# Editing a nanobody against an RNA-binding S4 domain-containing protein

Target, an RNA-binding S4 domain-containing protein from Enterobacterales: MKEKPTETVRLDKWLWAARFYKTRALAREMIEGGKVHYNGQRSKPGKIVELDAMLTLRQGNDERTVRIIGITEQRRPASEAVNLYEETAESIEKREKNGPGAQNERPDHAAP

Starting nanobody binder, numbered sequentially along its chain: EVQLVESGGGLVQAGGSLRLSCVASGIISENAFMAWYRQPPGNERDWVATIYRTWIKYADSVKGRFTVSRDNAKNTLYLQMNSLEPEDTATYYCWDVLDDIWGQGTLVTVSS

Computed backbone of the complex, before any changes:
């Protein structure tokens, strides 16, 4: 089945549909609070998202930079939501630097 | 830690050109997601341009007049500003979007 809806989708709804936030209200709050940047620019919840746009999403100590590769208004299961975006290699590397295996410096392996 | 230092600002007559530099000190990704902002006197910061690798976006107000480029060997981001107008008067800042690091700014004054 091949559907190409030419939807105009608001940023707050897209963030919810892609499962970055649990509710649209939270997505709106994060956008208005400056925790979401669209193409490096602070944006409004009603910004119409575009393919190939770049988003930066800040949540506490976590930060992700993603490219929009799919547009939908519908919130789908997590396994489908990941098809809406592609995280940049630099963003992944930064998170891996801070997560499992990222803290592999040699604290006590000084061979005097 | 990582610091960003802008330079190249100054006084220029309308129609003139300036090139701003943003030099990073410390550890920064050579493909960092970087932006230029400007803050006119008495106003909020306005987005100017964003660069990620070869992906570049400009604000409509500067499109065709300003060019962003990067010299990774020198860890430097540039903003070439041509056909300057008095409305371009502002303090210009560079921003490492992923790491949320700002420079101190460089003042550009465009006289009529």

All structures and binding effects here are computed estimates, presumably reasonable but never measured.

## 1. R53K

The binder's R53, in CDR2, forms a salt bridge with target E90. Introducing R53K lowers predicted affinity, so the starting design remains the current lead. The mutant has no reliable pose. Lysine keeps the charge, but may lack the reach and hydrogen-bonding geometry this bridge needs.

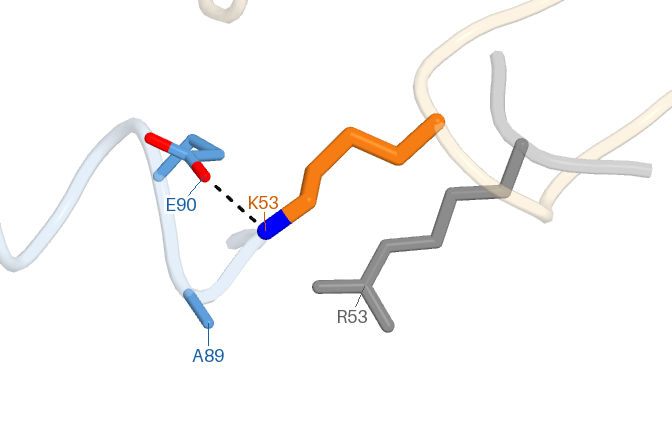
R53K near target A89 and E90, with the old side chain gray, the new one orange and target residues blue. Each close-up shows one of several predicted models, with close polar atoms joined by dashes; the description keeps to bonds found in a majority of the models.

## 2. N31E and Y52F

Binder N31, in CDR1, rests against target E90. Binder Y52, in CDR2, packs against target M54, T88 and E90 and hydrogen-bonds to E90. With N31E and Y52F, the binder is predicted to fall far below the current lead. No dependable pose emerges. A long acidic side chain near E90 or the missing hydroxyl could be responsible.

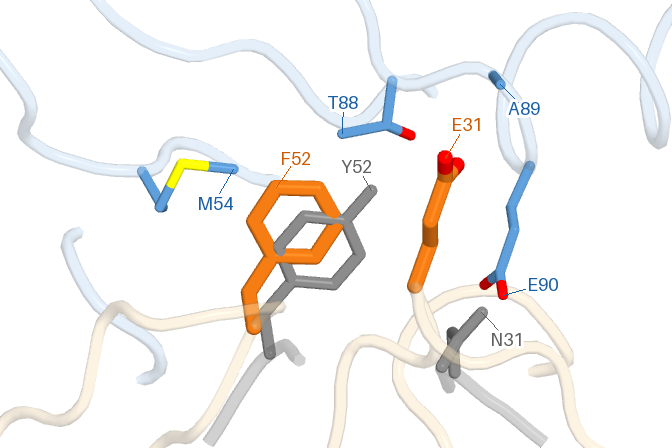
N31E and Y52F beside target M54, T88 and E90.

## 3. A35F

Binder A35 only grazes target G40. In the model, A35F seems to hurt binding badly, and the mutant cannot be placed with confidence. There is probably too little room for a phenyl ring against this target loop.

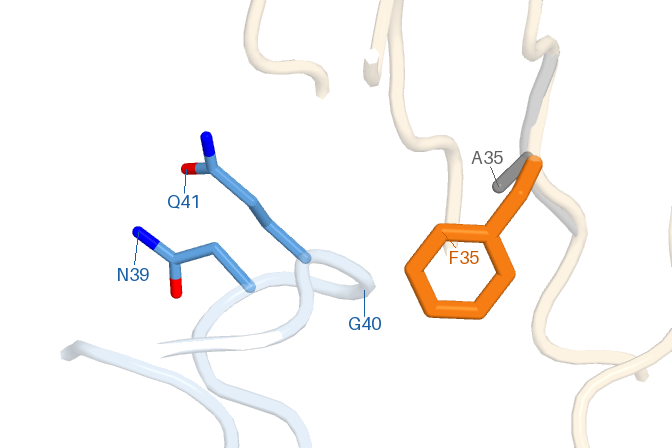
A35F overlaid on the earlier pose, beside target N39, G40 and Q41.

## 4. Y52H

Y52H alone changes the binder tyrosine that touches target M54, T88 and E90. Predicted engagement fades sharply, leaving no trustworthy pose. Histidine's smaller, more polar ring may cover this patch poorly.

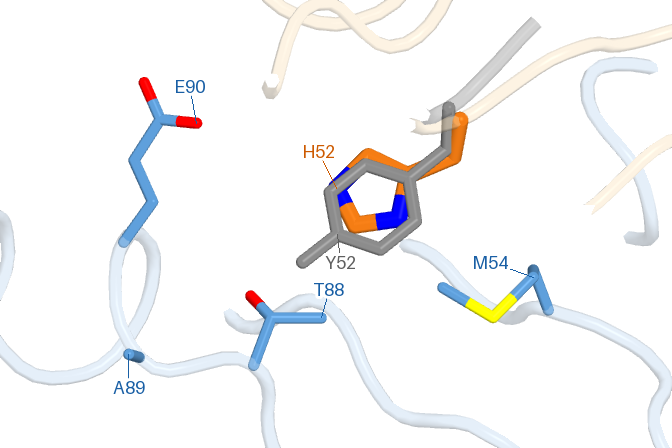
Y52H beside target M54, T88 and E90.

## 5. N31D and F33M

Binder N31 touches target E90, while binder F33 lies against M54 and T65 on the target's strands. Introducing N31D and F33M raises predicted affinity, and this mutant becomes the current lead.

Binder M33 packs against target M54 and T56, and D31 still touches E90 despite their like charges. Binder T50 now meets target G40. Binder Y52 reaches target T65 and moves its hydrogen bond from E90 to T88. Binder V97 loses its contact with target T56, and binder L98 its backbone hydrogen bond to target K94. Flexible methionine may let the surfaces settle together, but neither edit can be credited alone.

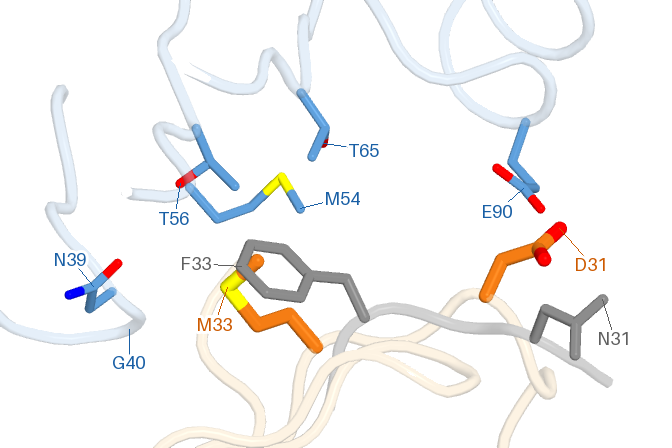
N31D and F33M with target M54, T56, T65 and E90.

## 6. Y52R and D100N

Binder Y52 now touches target M54, T65 and T88, and binder D100, in CDR3, forms a salt bridge with target R42. With Y52R and D100N, the binder is expected to underperform the current lead by a wide margin. Its pose is unresolved. Losing the aromatic ring, the charge pair or both could explain this.

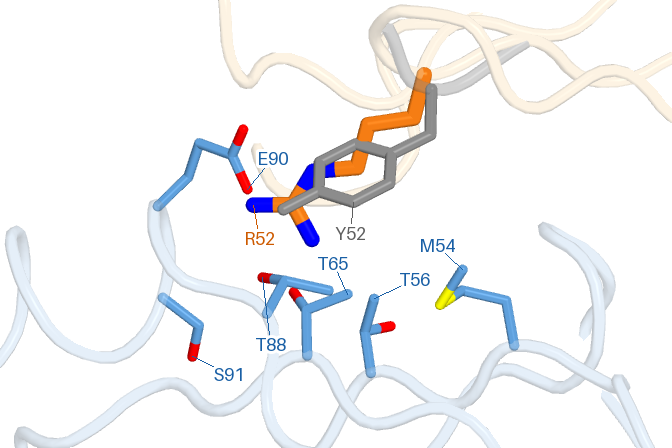
Y52R overlaid on the earlier pose, near target M54, T65, T88 and E90.

## 7. T50N and L98Y

Binder T50 hydrogen-bonds to the backbone of target N39 and packs against N39 and G40. Binder L98 touches target T56. Together, T50N and L98Y seem very damaging to modelled binding, and no clear pose results. Asparagine may misplace the hydrogen bond, or tyrosine may crowd the target's strands.

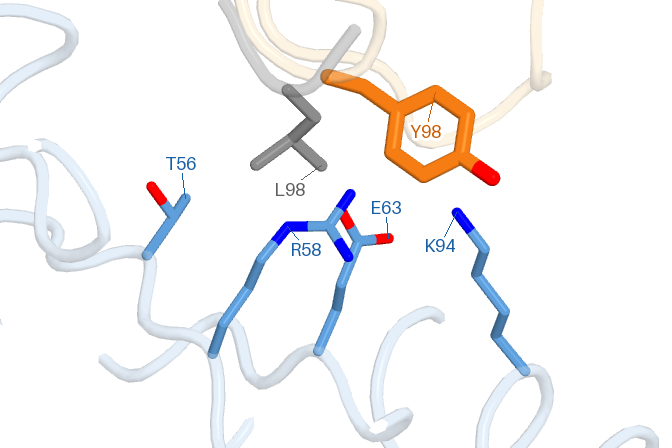
L98Y overlaid on the earlier pose, near target T56, R58, E63 and K94.

## 8. M33Y and R53K

Binder M33 contacts target M54 and T56, while binder R53 packs against target E90 and forms a salt bridge with it. With M33Y and R53K, predicted engagement drops steeply and the pose is uncertain. R53K was already unfavorable alone with this bridge present, and a rigid, hydroxyl-bearing ring beside M54 may add to the cost.

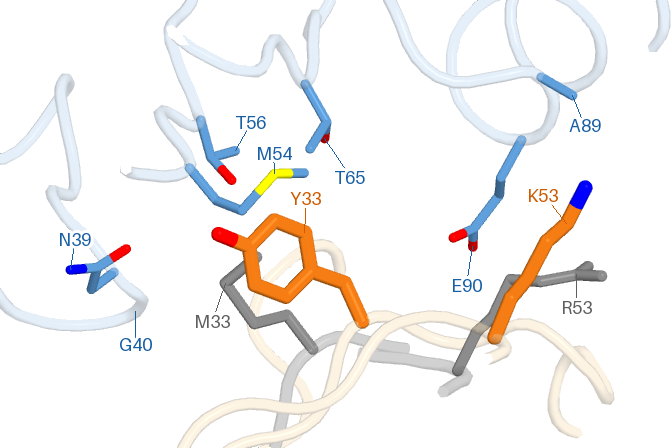
M33Y and R53K with target M54, T56 and E90.

## 9. K57R and D100N

Binder K57 just brushes target N39, and binder D100 pairs with target R42. Introducing K57R and D100N greatly lowers predicted affinity, with no reliable pose. Both mutants carrying D100N fare badly, which suggests the salt bridge matters here, although each has a second edit.

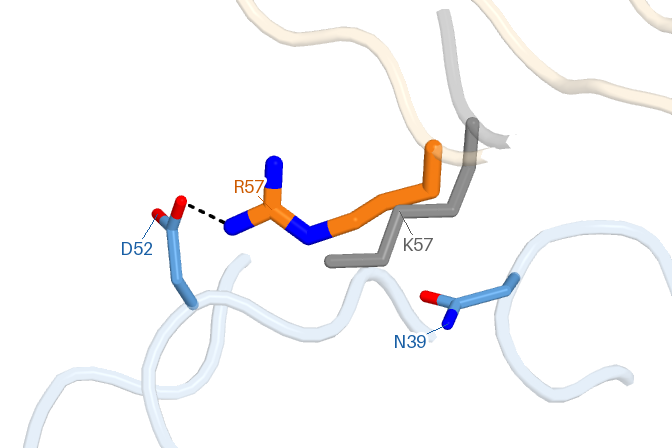
K57R near target N39 and D52.

## 10. T50W

T50W replaces the binder threonine that sits against target N39 and G40 and hydrogen-bonds to the N39 backbone. The mutant is predicted to trail the current lead by far, and the model cannot settle on a pose. Tryptophan removes the hydroxyl and probably overfills the space. With A35F and T50N, this suggests that the loop needs small partners at these positions.

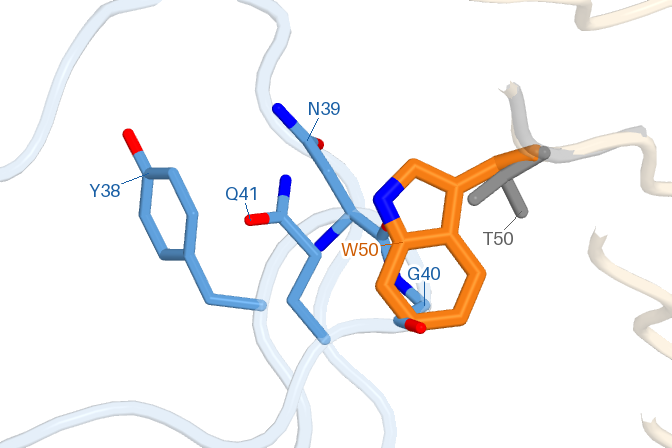
T50W overlaid on the earlier pose, beside target Y38, N39, G40 and Q41.

## 11. M33L and M34L

Binder M33 lies against target M54 and T56, whereas binder M34 has no consistent target contact. M33L with M34L seems to help modelled binding, making this mutant the current lead.

Binder L33 touches only target M54, and L34 stays out of the interface. Binder W55 gains a hydrogen bond to target D52, and binder S29 meets target E90. The like-charge contact with E90 passes from binder D31 to D96. The contacts of binder T50 with target G40 and binder Y52 with target T65 disappear. Leucine may fit M54 more snugly, or L34 may adjust CDR1 from within, but the pair does not separate these possibilities.

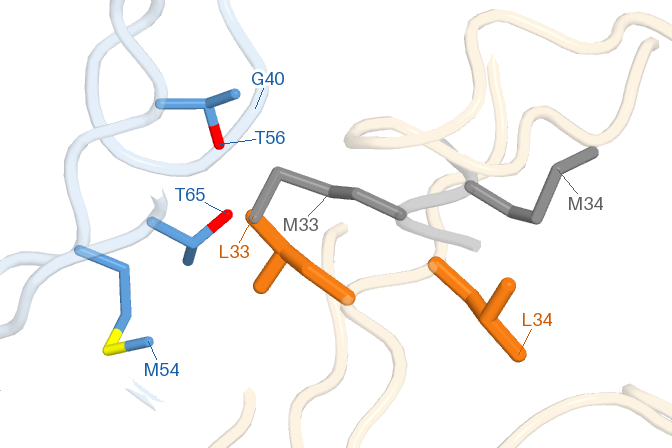
M33L and M34L with target G40, M54, T56 and T65.

## 12. L33I

Binder L33 packs against target M54. The L33I mutant's predicted engagement falls sharply, and its pose is unreliable. Isoleucine matches leucine in size but branches closer to the backbone, so shape seems to matter here as well as hydrophobicity.

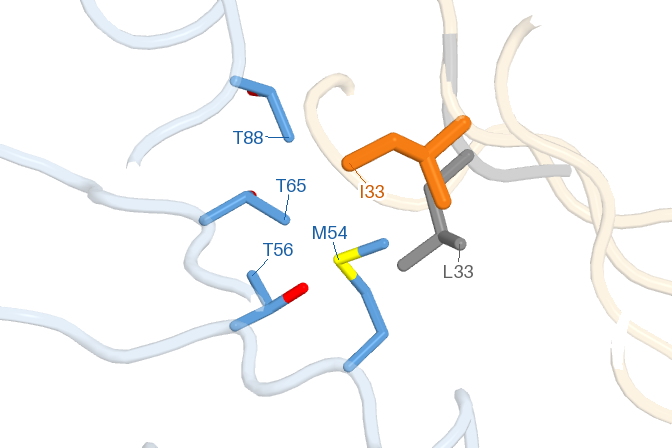
L33I near target M54, T56, T65 and T88.

## 13. S29K and W95N

Binder S29 touches target E90, and binder W95, in CDR3, packs against target H37. Introducing S29K and W95N causes a large loss of predicted affinity, without a dependable pose. Asparagine probably cannot replace tryptophan's broad contact. Lysine might complement E90, but could also repel nearby target K94.

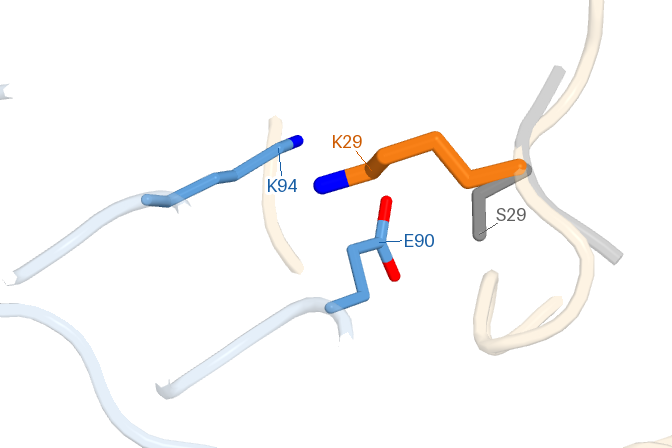
S29K overlaid on the earlier pose, near target E90 and K94.

## 14. Y52W

Binder Y52 now rests against target M54 and T88. With Y52W, the binder is predicted to outperform the current lead and takes its place. W52 keeps both contacts and adds target R67. The larger ring probably covers more of the patch, and aromatic faces pack well against arginine. Given the F, H and R mutants, a broad aromatic surface seems more important than tyrosine's hydroxyl.

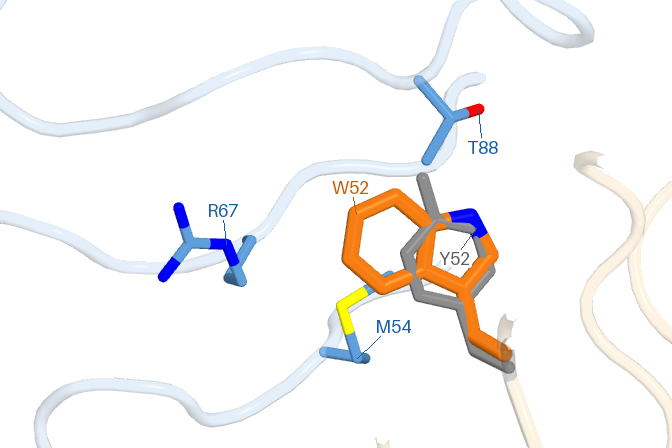
Y52W with target M54, R67 and T88.

## 15. L33A and V97I

Binder L33 contacts target M54, and binder V97 again touches target T56. In the model, L33A with V97I seems to harm binding severely, and no convincing pose appears. Alanine may leave a gap beside M54, or isoleucine may crowd T56.

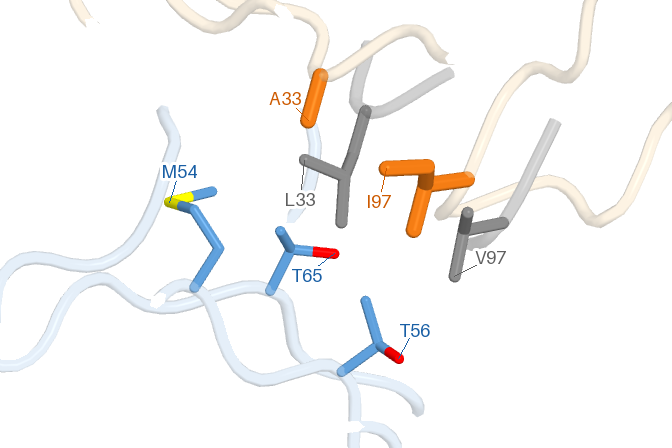
L33A and V97I near target M54, T56 and T65.

## 16. I28L and R53K

In the current lead, neither binder I28 nor R53 touches the target consistently. With I28L and R53K, predicted engagement stays about the same, and the edits are not kept. Neither new side chain makes a steady contact. R53K is probably tolerated now because there is no longer a salt bridge to disturb.

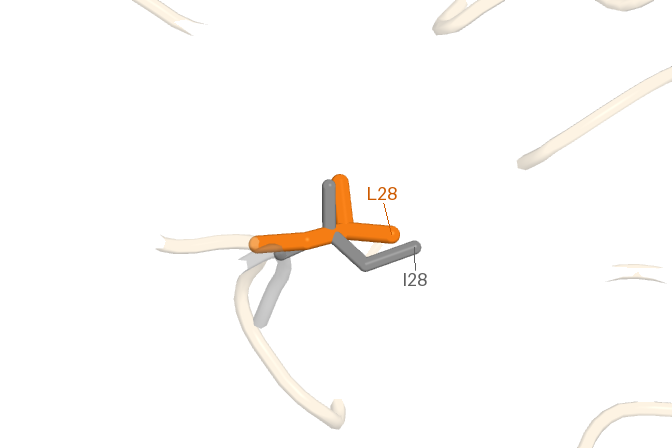
I28L, with no target residue close enough to draw.

## What this target wants from a binder

The best design is mutant 14, which carries N31D, F33L, M34L and Y52W. It is predicted to bind far better than the start, with moderate confidence in its interface.

Final sequence: EVQLVESGGGLVQAGGSLRLSCVASGIISEDALLAWYRQPPGNERDWVATIWRTWIKYADSVKGRFTVSRDNAKNTLYLQMNSLEPEDTATYYCWDVLDDIWGQGTLVTVSS

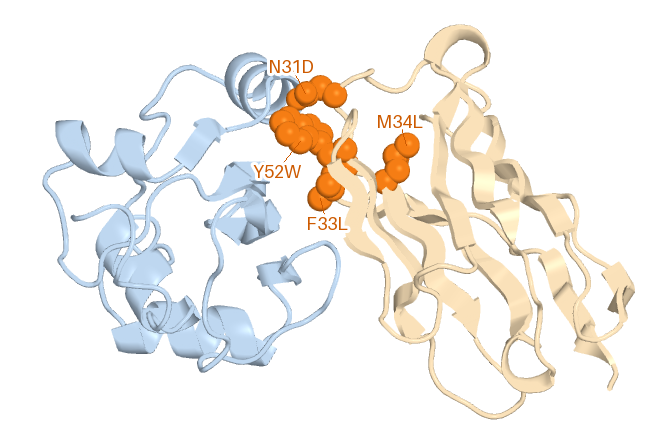
The final complex, with the target pale blue, the binder pale orange and side chains that differ from the start as orange spheres.

The predictions favor a well-fitted hydrophobic cluster around target M54, built from binder L33, W52 and W55. Position 52 does best with a large aromatic that also reaches target R67 and T88. Position 33 does best with leucine, tested alongside L34.

At the target's N39 to Q41 loop, the models favor small residues at binder positions 35 and 50, and backbone hydrogen bonds from binder Y37, W47 and T50. In CDR3, they retain binder W95 against target H37, V97 against T56, and L98 against E63, R64 and the helix at E90 to K94.

Polar contacts complete the modelled interface. Binder D31 hydrogen-bonds to target T88 and the backbone of A89 and E90, and binder D99 pairs with target K94. Binder D96 and D99 both sit near target E90, so some like charge appears tolerable. Binder D100 may be worth keeping, although its bridge to target R42 is absent from the final model.

The predictions argue against bulk at binder positions 35 and 50, histidine at 52 and isoleucine at 33, and against lysine at 53 wherever arginine there pairs with target E90.